The target is an ABM domain-containing protein from Gordonia amarae.

Target sequence: MSPDLAVSAVQELAQLTIVPGSAGEFEAAFGKVLPALRSASGCLGAELLRSVDVPDTYVLRVDWARLEDHTEHFPASEAGQQVFEVLKSYCAGPPHVIHVATAGVNG

Starting nanobody, numbered sequentially along the chain: QVQLVESGGGLAKPGGSLRLSCVATGTIKNIQKMGWYRQAPGKDRELVAEIFVGGKTNYADSVKGRFTISRDDAKNAVYLQMSDLKSEDTAVYYCNIAGVVYPSGRLDFFDYWGQGTRVTVSS

In silico complex, binder last:
């Protein structure tokens, strides 16, 4: 039975460029806040992916029940504050963020 | 272009009070973090207080219990109520914001700073 999901679940893909030389510290710091992110309201799962071919580059992949859980609720939450501080400390520039859903062509 | 307009500095006696105000101008949807730093002559700039979009606050130990930070998101403003002022509070105070969110939804991690407002506490 499908509950009332007026807005389909979405996946946040945030590309992160880290200040050169800081990747190890970044991964350690992000690991400490990852449990809070995973427990955030509307978060269905979260994973930090390291690029294997572009230095100092990561993708933060987060599954959200609704877009608004990421764009409205998360920034105002304690978990959002913790993640914001880690990203601000280590990112060389603004993250590049998109939100995606499964395209209908995937069979 | 984001700009910060500070006001409210000036001269106070020990034990007195001042209220600093800072308004962020520009096309802004919201701001993740707002705060106040200060720099006394010959010293490094230091955090005084900060407040996050969810209302969580953080204060330097030297001002806890005497200063109160608050924000008004409708005006994109941050305030510092300074009470029980001491001579060691004499400094230039700088408004800071970080994590500007634009109407597009894009998040910007750059720090924006005001030009500073002088607070002098002297007998």
């Amino acid at each position: 039975m499908s509950p009332d999901l007026a807005v389909s679940a979405v996946q946040e893909l945030a590309q992160l460029t880290i200040v050169p030389g800081s990747a190890g510290e970044f991964e350690a710091a992000f690991g400490k806040v990852l449990p809070a992110l995973r427990s955030a309201s509307g978060c269905l799962g979260a994973e930090l992916l390291r690029s294997v071919d572009v230095p100092d580059t990561y993708v933060l992949r987060v599954d959200w029940a609704r877009l608004e859980d990421h764009t409205e609720h998360f920034p105002a939450s304690e978990a959002g504050q913790q993640v914001f501080e880690v990203l601000k400390s280590y990112c060389a520039g603004p993250p590049h963020v998109i939100h995606v859903a499964t395209a209908g062509v995937n069979g | 272009q984001v700009q910060l307009v500070e006001s409210g500095g000036g001269l106070a006696k020990p034990g007195g009070s001042l209220r600093l105000s800072c308004v962020a101008t520009g096309t802004i949807k919201n701001i993740q973090k707002m705060g106040w730093y200060r720099q006394a002559p010959g010293k490094d700039r230091e955090l005084v207080a900060e407040i996050f979009v969810g209302g969580k606050t953080n204060y330097a130990d030297s001002v806890k219990g005497r200063f109160t930070i608050s924000r008004d998101d409708a005006k994109n403003a941050v305030y510092l109520q300074m009470s029980d002022l001491k001579s060691e509070d004499t400094a230039v105070y700088y408004c800071n914001i970080a994590g500007v969110v634009y109407p597009s939804g894009r998040l910007d991690f750059f720090d924006y700073w005001g030009q500073g407002t002088r607070v002098t506490v002297s007998s």

Every structure and binding effect here is computed rather than measured.

Would F52→K/V53→I/P103→R/F110→L make this binder worse or better at binding, as predicted? In the binder's CDR2, F52 lies against target Q81 and E85, and V53 against P75. P103 and F110, in CDR3, have no lasting contact with the target.

Result: Far better in the prediction, so this becomes the running best. The binder shifts position. K52 keeps Q81 and forms a salt bridge with E85, I53 meets A76, S77, E78 and Q81, and R103 and L110 make no stable contact. In CDR1, N30 reaches target P75, while Q32 hydrogen-bonds to the P75 backbone and touches Q81. The binder gives up its K33 and K56 salt bridges, to E85 and E78, and its A98 contact with K88. A positive charge beside E85 and a larger side chain at 53 plausibly help, but no swap can be credited alone.

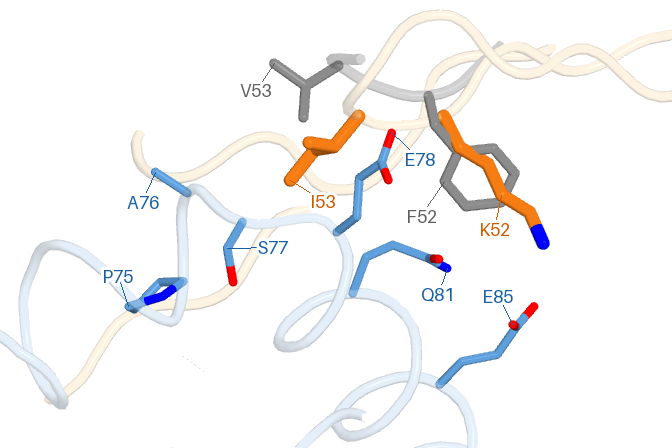
V53→I and F52→K near target P75, E78, Q81 and E85, with the old binder overlaid on the new pose, old side chains gray, new ones orange and target residues blue. Here and below, any dashes link polar atoms that lie close in one sampled model; the discussion ignores those that don't recur across predictions.

Should Y102→A/G105→Y/F109→W/D111→E be considered a predicted downgrade from the running best? All are in CDR3. Y102 hydrogen-bonds to target H70 and touches T71, P75 and F84, and G105 pairs backbone to backbone with V97. F109 nestles against F84, L87, K88 and P95, and D111 forms a salt bridge with K88.

Result: Yes, a large predicted downgrade, with no reliable placement on the target. Removing one ring while enlarging other side chains may spoil the loop's fit, though the effects cannot be separated.

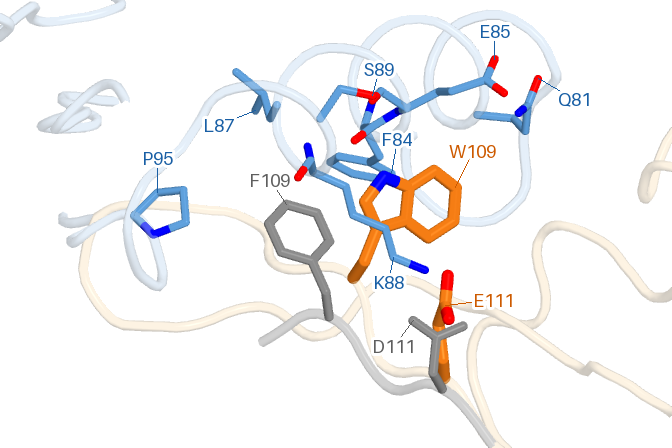
F109→W and D111→E overlaid on the earlier pose, near target F84, L87, K88 and P95.

Is the S104→E variant expected to bind less well than the running best? Binder S104 is in CDR3 and has no steady partner on the target.

Result: No, comparable binding is expected, and the swap is not kept. E104 finds no partner either, which probably explains why its charge is tolerated. Binder Q32 loses contact with target F84 at no apparent cost.

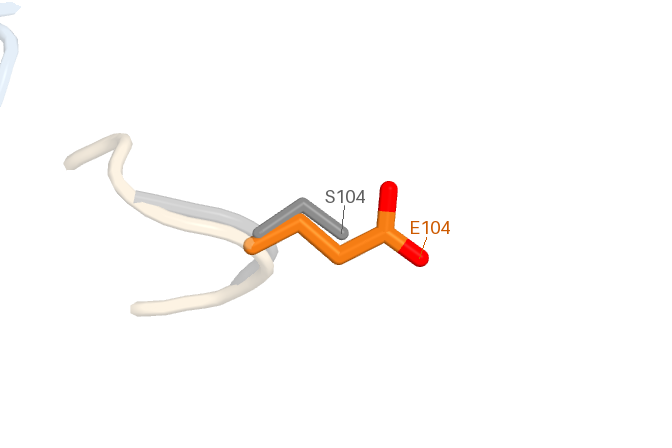
S104→E, with no target residue close enough to draw.

Is Q32→E/G54→S/Y102→H/D111→N predicted to make binding worse or better? Binder Q32 hydrogen-bonds to the target's P75 backbone and touches Q81 and F84, while G54 in CDR2 only grazes E78. Y102 bonds to H70 and lies against its neighbors, and D111 pairs with K88.

Result: Far worse in the model, which cannot settle on a bound arrangement. Glutamate lacks glutamine's hydrogen-bond donor, histidine is shorter than tyrosine, and asparagine cannot form a salt bridge. Any of these could contribute.

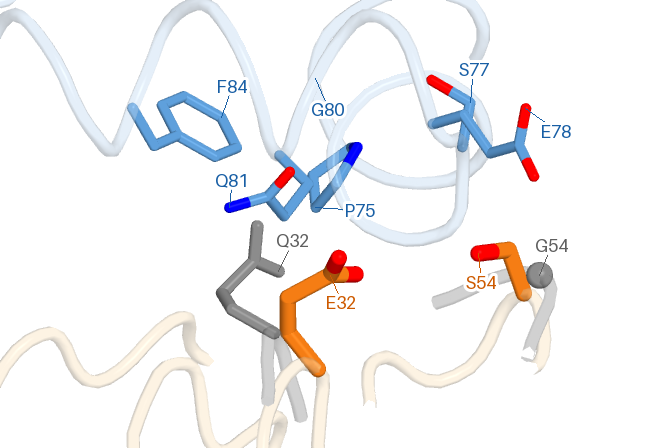
Q32→E and G54→S overlaid on the earlier pose, near target P75, E78, Q81 and F84.

Does Q32→N/K52→F/S104→G/L110→Y count as a predicted downgrade? Binder Q32 holds the target's P75 backbone, and K52 touches Q81 and pairs with E85. S104 and L110 make no regular contact.

Result: Yes, a steep one in the prediction, and the binder's position becomes uncertain. Asparagine may be too short to reach P75, and phenylalanine cannot pair with E85. The starting design did dock with F52, however, so that reversal alone may not explain it.

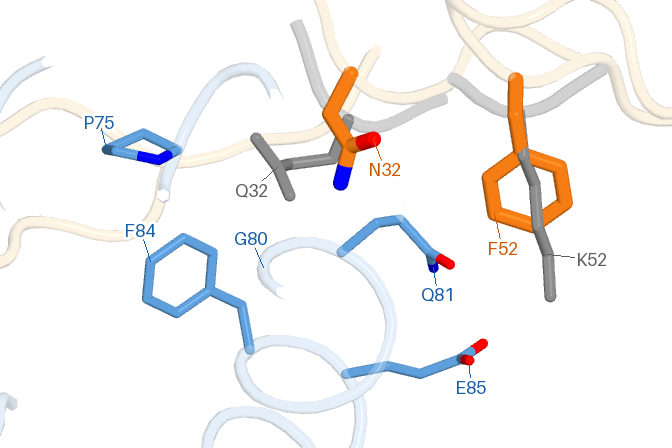
Q32→N and K52→F overlaid on the earlier pose, near target P75, Q81, F84 and E85.

Is weaker binding predicted for F109→G alone? The binder's F109 ring rests on target F84, L87 and P95 and against K88.

Result: Yes, much weaker binding is predicted, with no dependable model of the complex. Glycine probably leaves this largely hydrophobic patch uncovered and may also loosen CDR3.

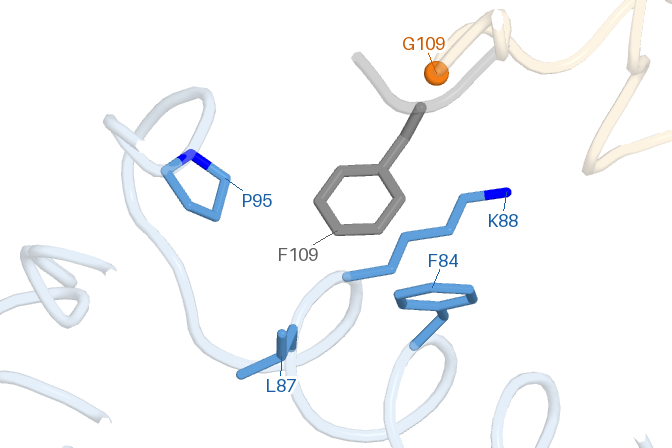
F109→G overlaid on the earlier pose, with target F84, L87, K88 and P95.

Would F109→L make modelled binding worse or better? This swap puts a branched hydrophobic side chain where the binder's ring meets target F84, L87, K88 and P95.

Result: Far worse, as modelled, and no convincing binding position emerges. Hydrophobicity alone seems insufficient. The patch probably needs the reach and flat face of phenylalanine.

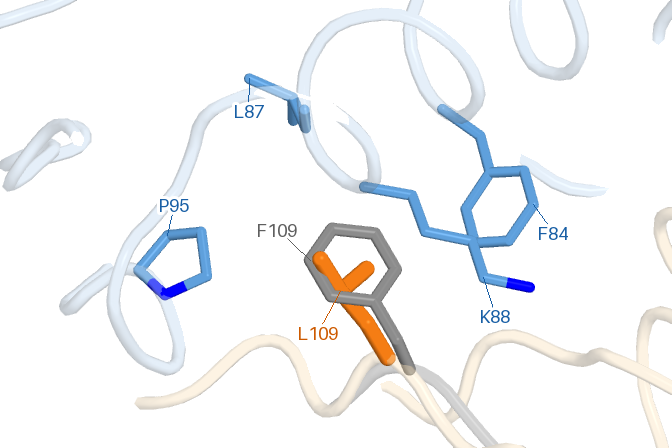
F109→L beside target F84, L87, K88 and P95.

Should N30→K/Y102→S/R106→M/L107→R be read as a predicted step down? Binder N30 touches target P75, and Y102 bonds to H70. Further along CDR3, R106 leans on P94, while L107 contacts F84 and P95 and makes a backbone hydrogen bond with P95.

Result: Yes, a large step down is predicted, with the docking left unresolved. Arginine brings charge to a hydrophobic spot and serine removes a ring, but this design cannot apportion the loss.

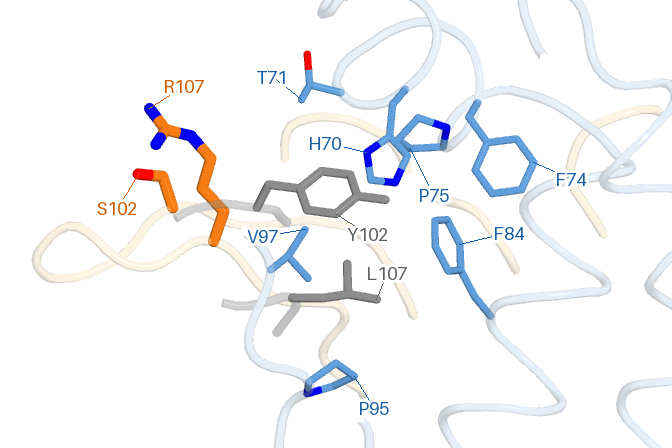
L107→R and Y102→S overlaid on the earlier pose, near target H70, T71, F84 and P95.

Is Y102→S on its own expected to weaken binding? The binder's tyrosine hydrogen-bonds to target H70 and lies against H70, T71, P75 and F84.

Result: Yes, far weaker binding is expected, and the binder has no trustworthy placement. Serine keeps a hydroxyl but probably cannot reach H70 or replace the ring's surface. This swap is damaging enough that the previous design says little about its other swaps.

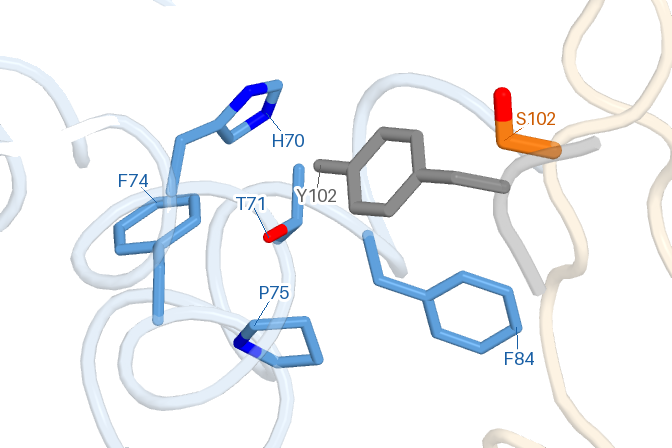
Y102→S near target H70, T71, P75 and F84.

Does the prediction make F109→V worse or better at binding? Here a compact, beta-branched side chain replaces the binder's ring against target F84, L87, K88 and P95.

Result: Far worse, with no well-defined complex predicted. Valine is shorter even than leucine and presumably leaves more of the patch bare.

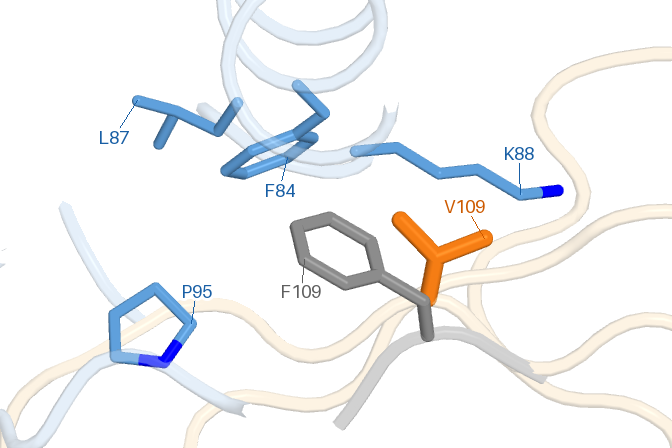
F109→V overlaid on the earlier pose, with target F84, L87, K88 and P95.

Is L107→G a downgrade in computed binding? Binder L107 sits against target F84 and P95, and its backbone hydrogen-bonds to that of P95.

Result: Yes, a large computed downgrade, and the binding position is unclear. Glycine can still make a backbone bond in principle, so the likelier causes are lost hydrophobic contact and a floppier loop.

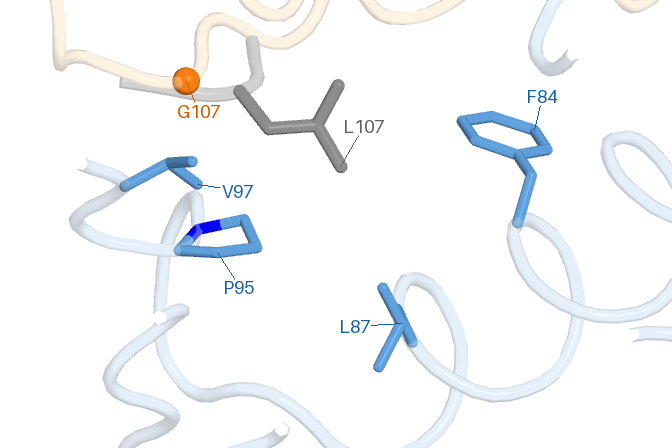
L107→G near target F84, L87, P95 and V97.

Is the G105→N/L107→M/F109→L/D111→Y variant predicted to bind less well? Binder G105 and L107 make backbone bonds to target V97 and P95. L107 and F109 share F84 and P95, and D111 pairs with K88.

Result: Yes, much weaker binding is predicted, without a credible docked structure. F109→L did this by itself, so the other swaps cannot be judged, beyond failing to compensate.

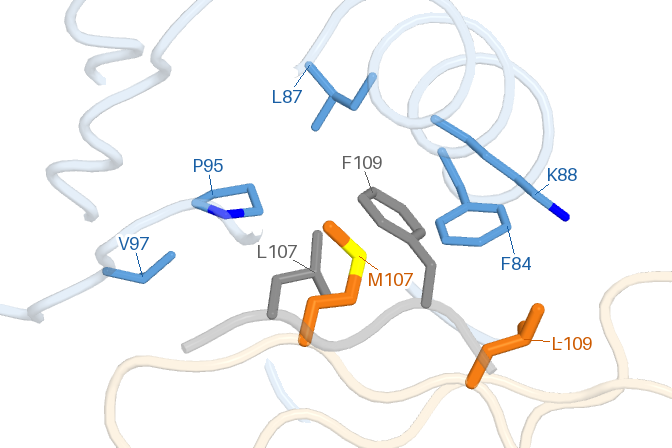
L107→M and F109→L near target F84, L87, K88 and P95.

Would F109→P leave predicted binding worse or better? Proline's small, rigid ring replaces the binder's aromatic one at target F84, L87, K88 and P95.

Result: Far worse in the prediction, again with no secure placement. Like glycine, leucine and valine, proline probably covers too little of the patch, and it may also distort the backbone.

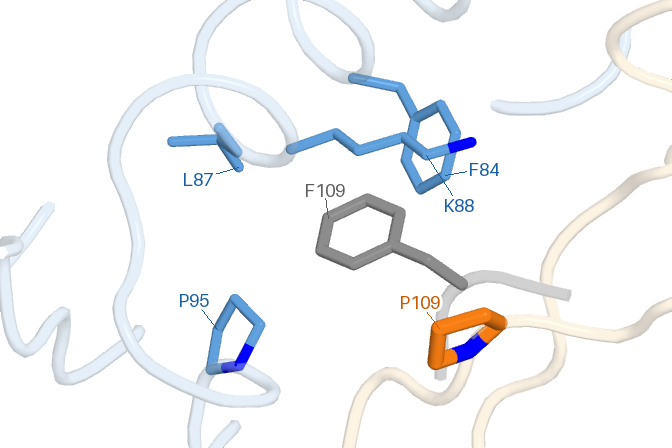
F109→P beside target F84, L87, K88 and P95.

Should G99→S be considered a predicted downgrade? Binder G99 lies early in CDR3 and has no sustained contact with the target.

Result: No, a predicted upgrade, and it becomes the running best. S99 has no stable target contact either, and binder Q32 loses its contact with F84, so the contacts do not explain the gain. Serine may steady the loop by allowing fewer backbone shapes than glycine.

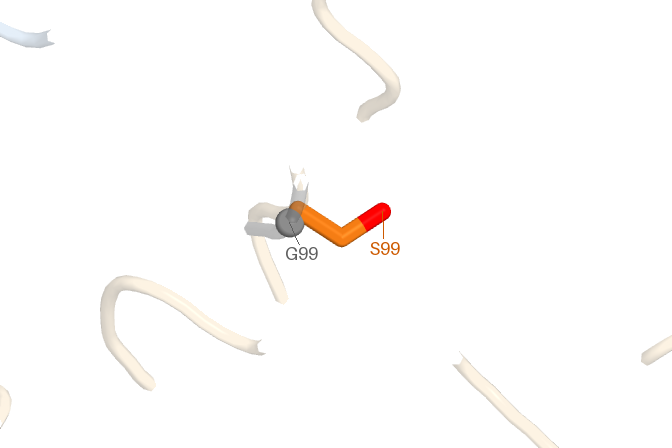
G99→S, with no target residue close enough to draw.

Is the G105→D variant expected to bind less well than the running best, now carrying S99? Binder G105 meets the target through a backbone hydrogen bond with V97, in a strand.

Result: No, similar binding is expected, and G105 stays. D105 preserves the backbone bond and also touches and hydrogen-bonds to target H96. Meanwhile, binder E50 comes close to the like-charged target E85. That repulsion, or the cost of stripping water from aspartate, may offset the new bond.

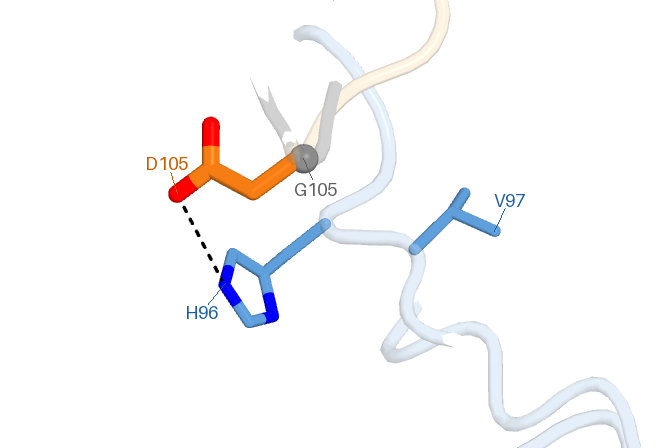
G105→D with target H96 and V97.

Is Q32→R predicted to make this binder worse or better? In the running best, binder Q32 hydrogen-bonds to the target's P75 backbone and lies against Q81.

Result: Far worse in the prediction, so Q32 stays. R32 makes a backbone hydrogen bond with Q81, touches Q81 and F84, and forms a salt bridge with E85. But the P75 bond disappears, binder K52 loses both Q81 and E85, and I53 loses S77. Arginine seems to compete for a partner that K52 already served, disrupting more than it adds.

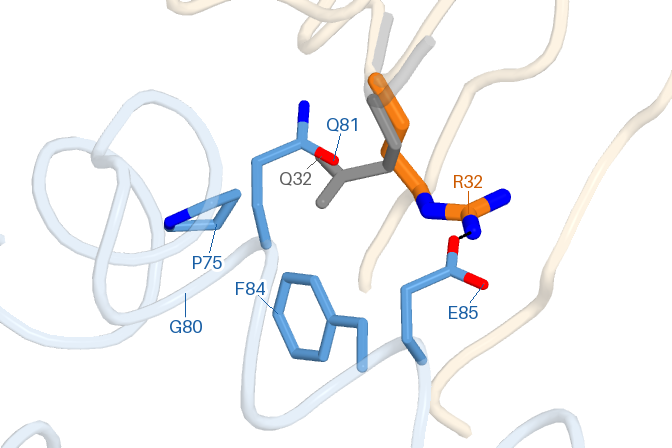
Q32→R near target P75, Q81, F84 and E85.

The best design overall carries F52→K/V53→I/G99→S/P103→R/F110→L. It is predicted to bind far better than the start, with moderate confidence in the modelled interface.

Final sequence: QVQLVESGGGLAKPGGSLRLSCVATGTIKNIQKMGWYRQAPGKDRELVAEIKIGGKTNYADSVKGRFTISRDDAKNAVYLQMSDLKSEDTAVYYCNIASVVYRSGRLDFLDYWGQGTRVTVSS

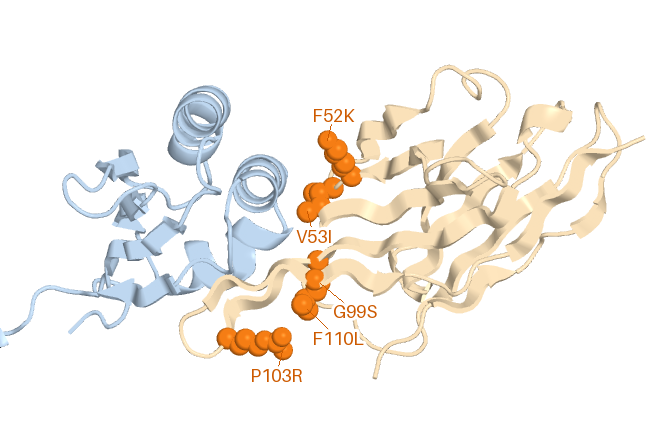
The final complex, with the target pale blue, the binder pale orange and side chains that differ from the start as orange spheres.

The predictions favor a CDR3 that covers the target's hydrophobic patch at F84, L87 and P95, using binder F109 and L107, with V100 also against F84. They favor Y102 reaching target H70 and T71. Shrinking 102, 107 or 109 is heavily penalized, even when 109 stays hydrophobic. Binder 105 and 107 also make backbone bonds to target V97 and P95, and either glycine or aspartate suits 105.

Around that core, the favored design has Q32 bonding to the target's P75 backbone, I53 against A76 to E78 and Q81, and the opposite charges of K52 and D111 facing target E85 and K88. The separate contributions of 52, 53 and 111 remain untested. Away from the contacts, the predictions prefer serine to glycine at 99 and tolerate glutamate at 104. They discourage arginine at 32, whose new salt bridge comes at the expense of existing contacts.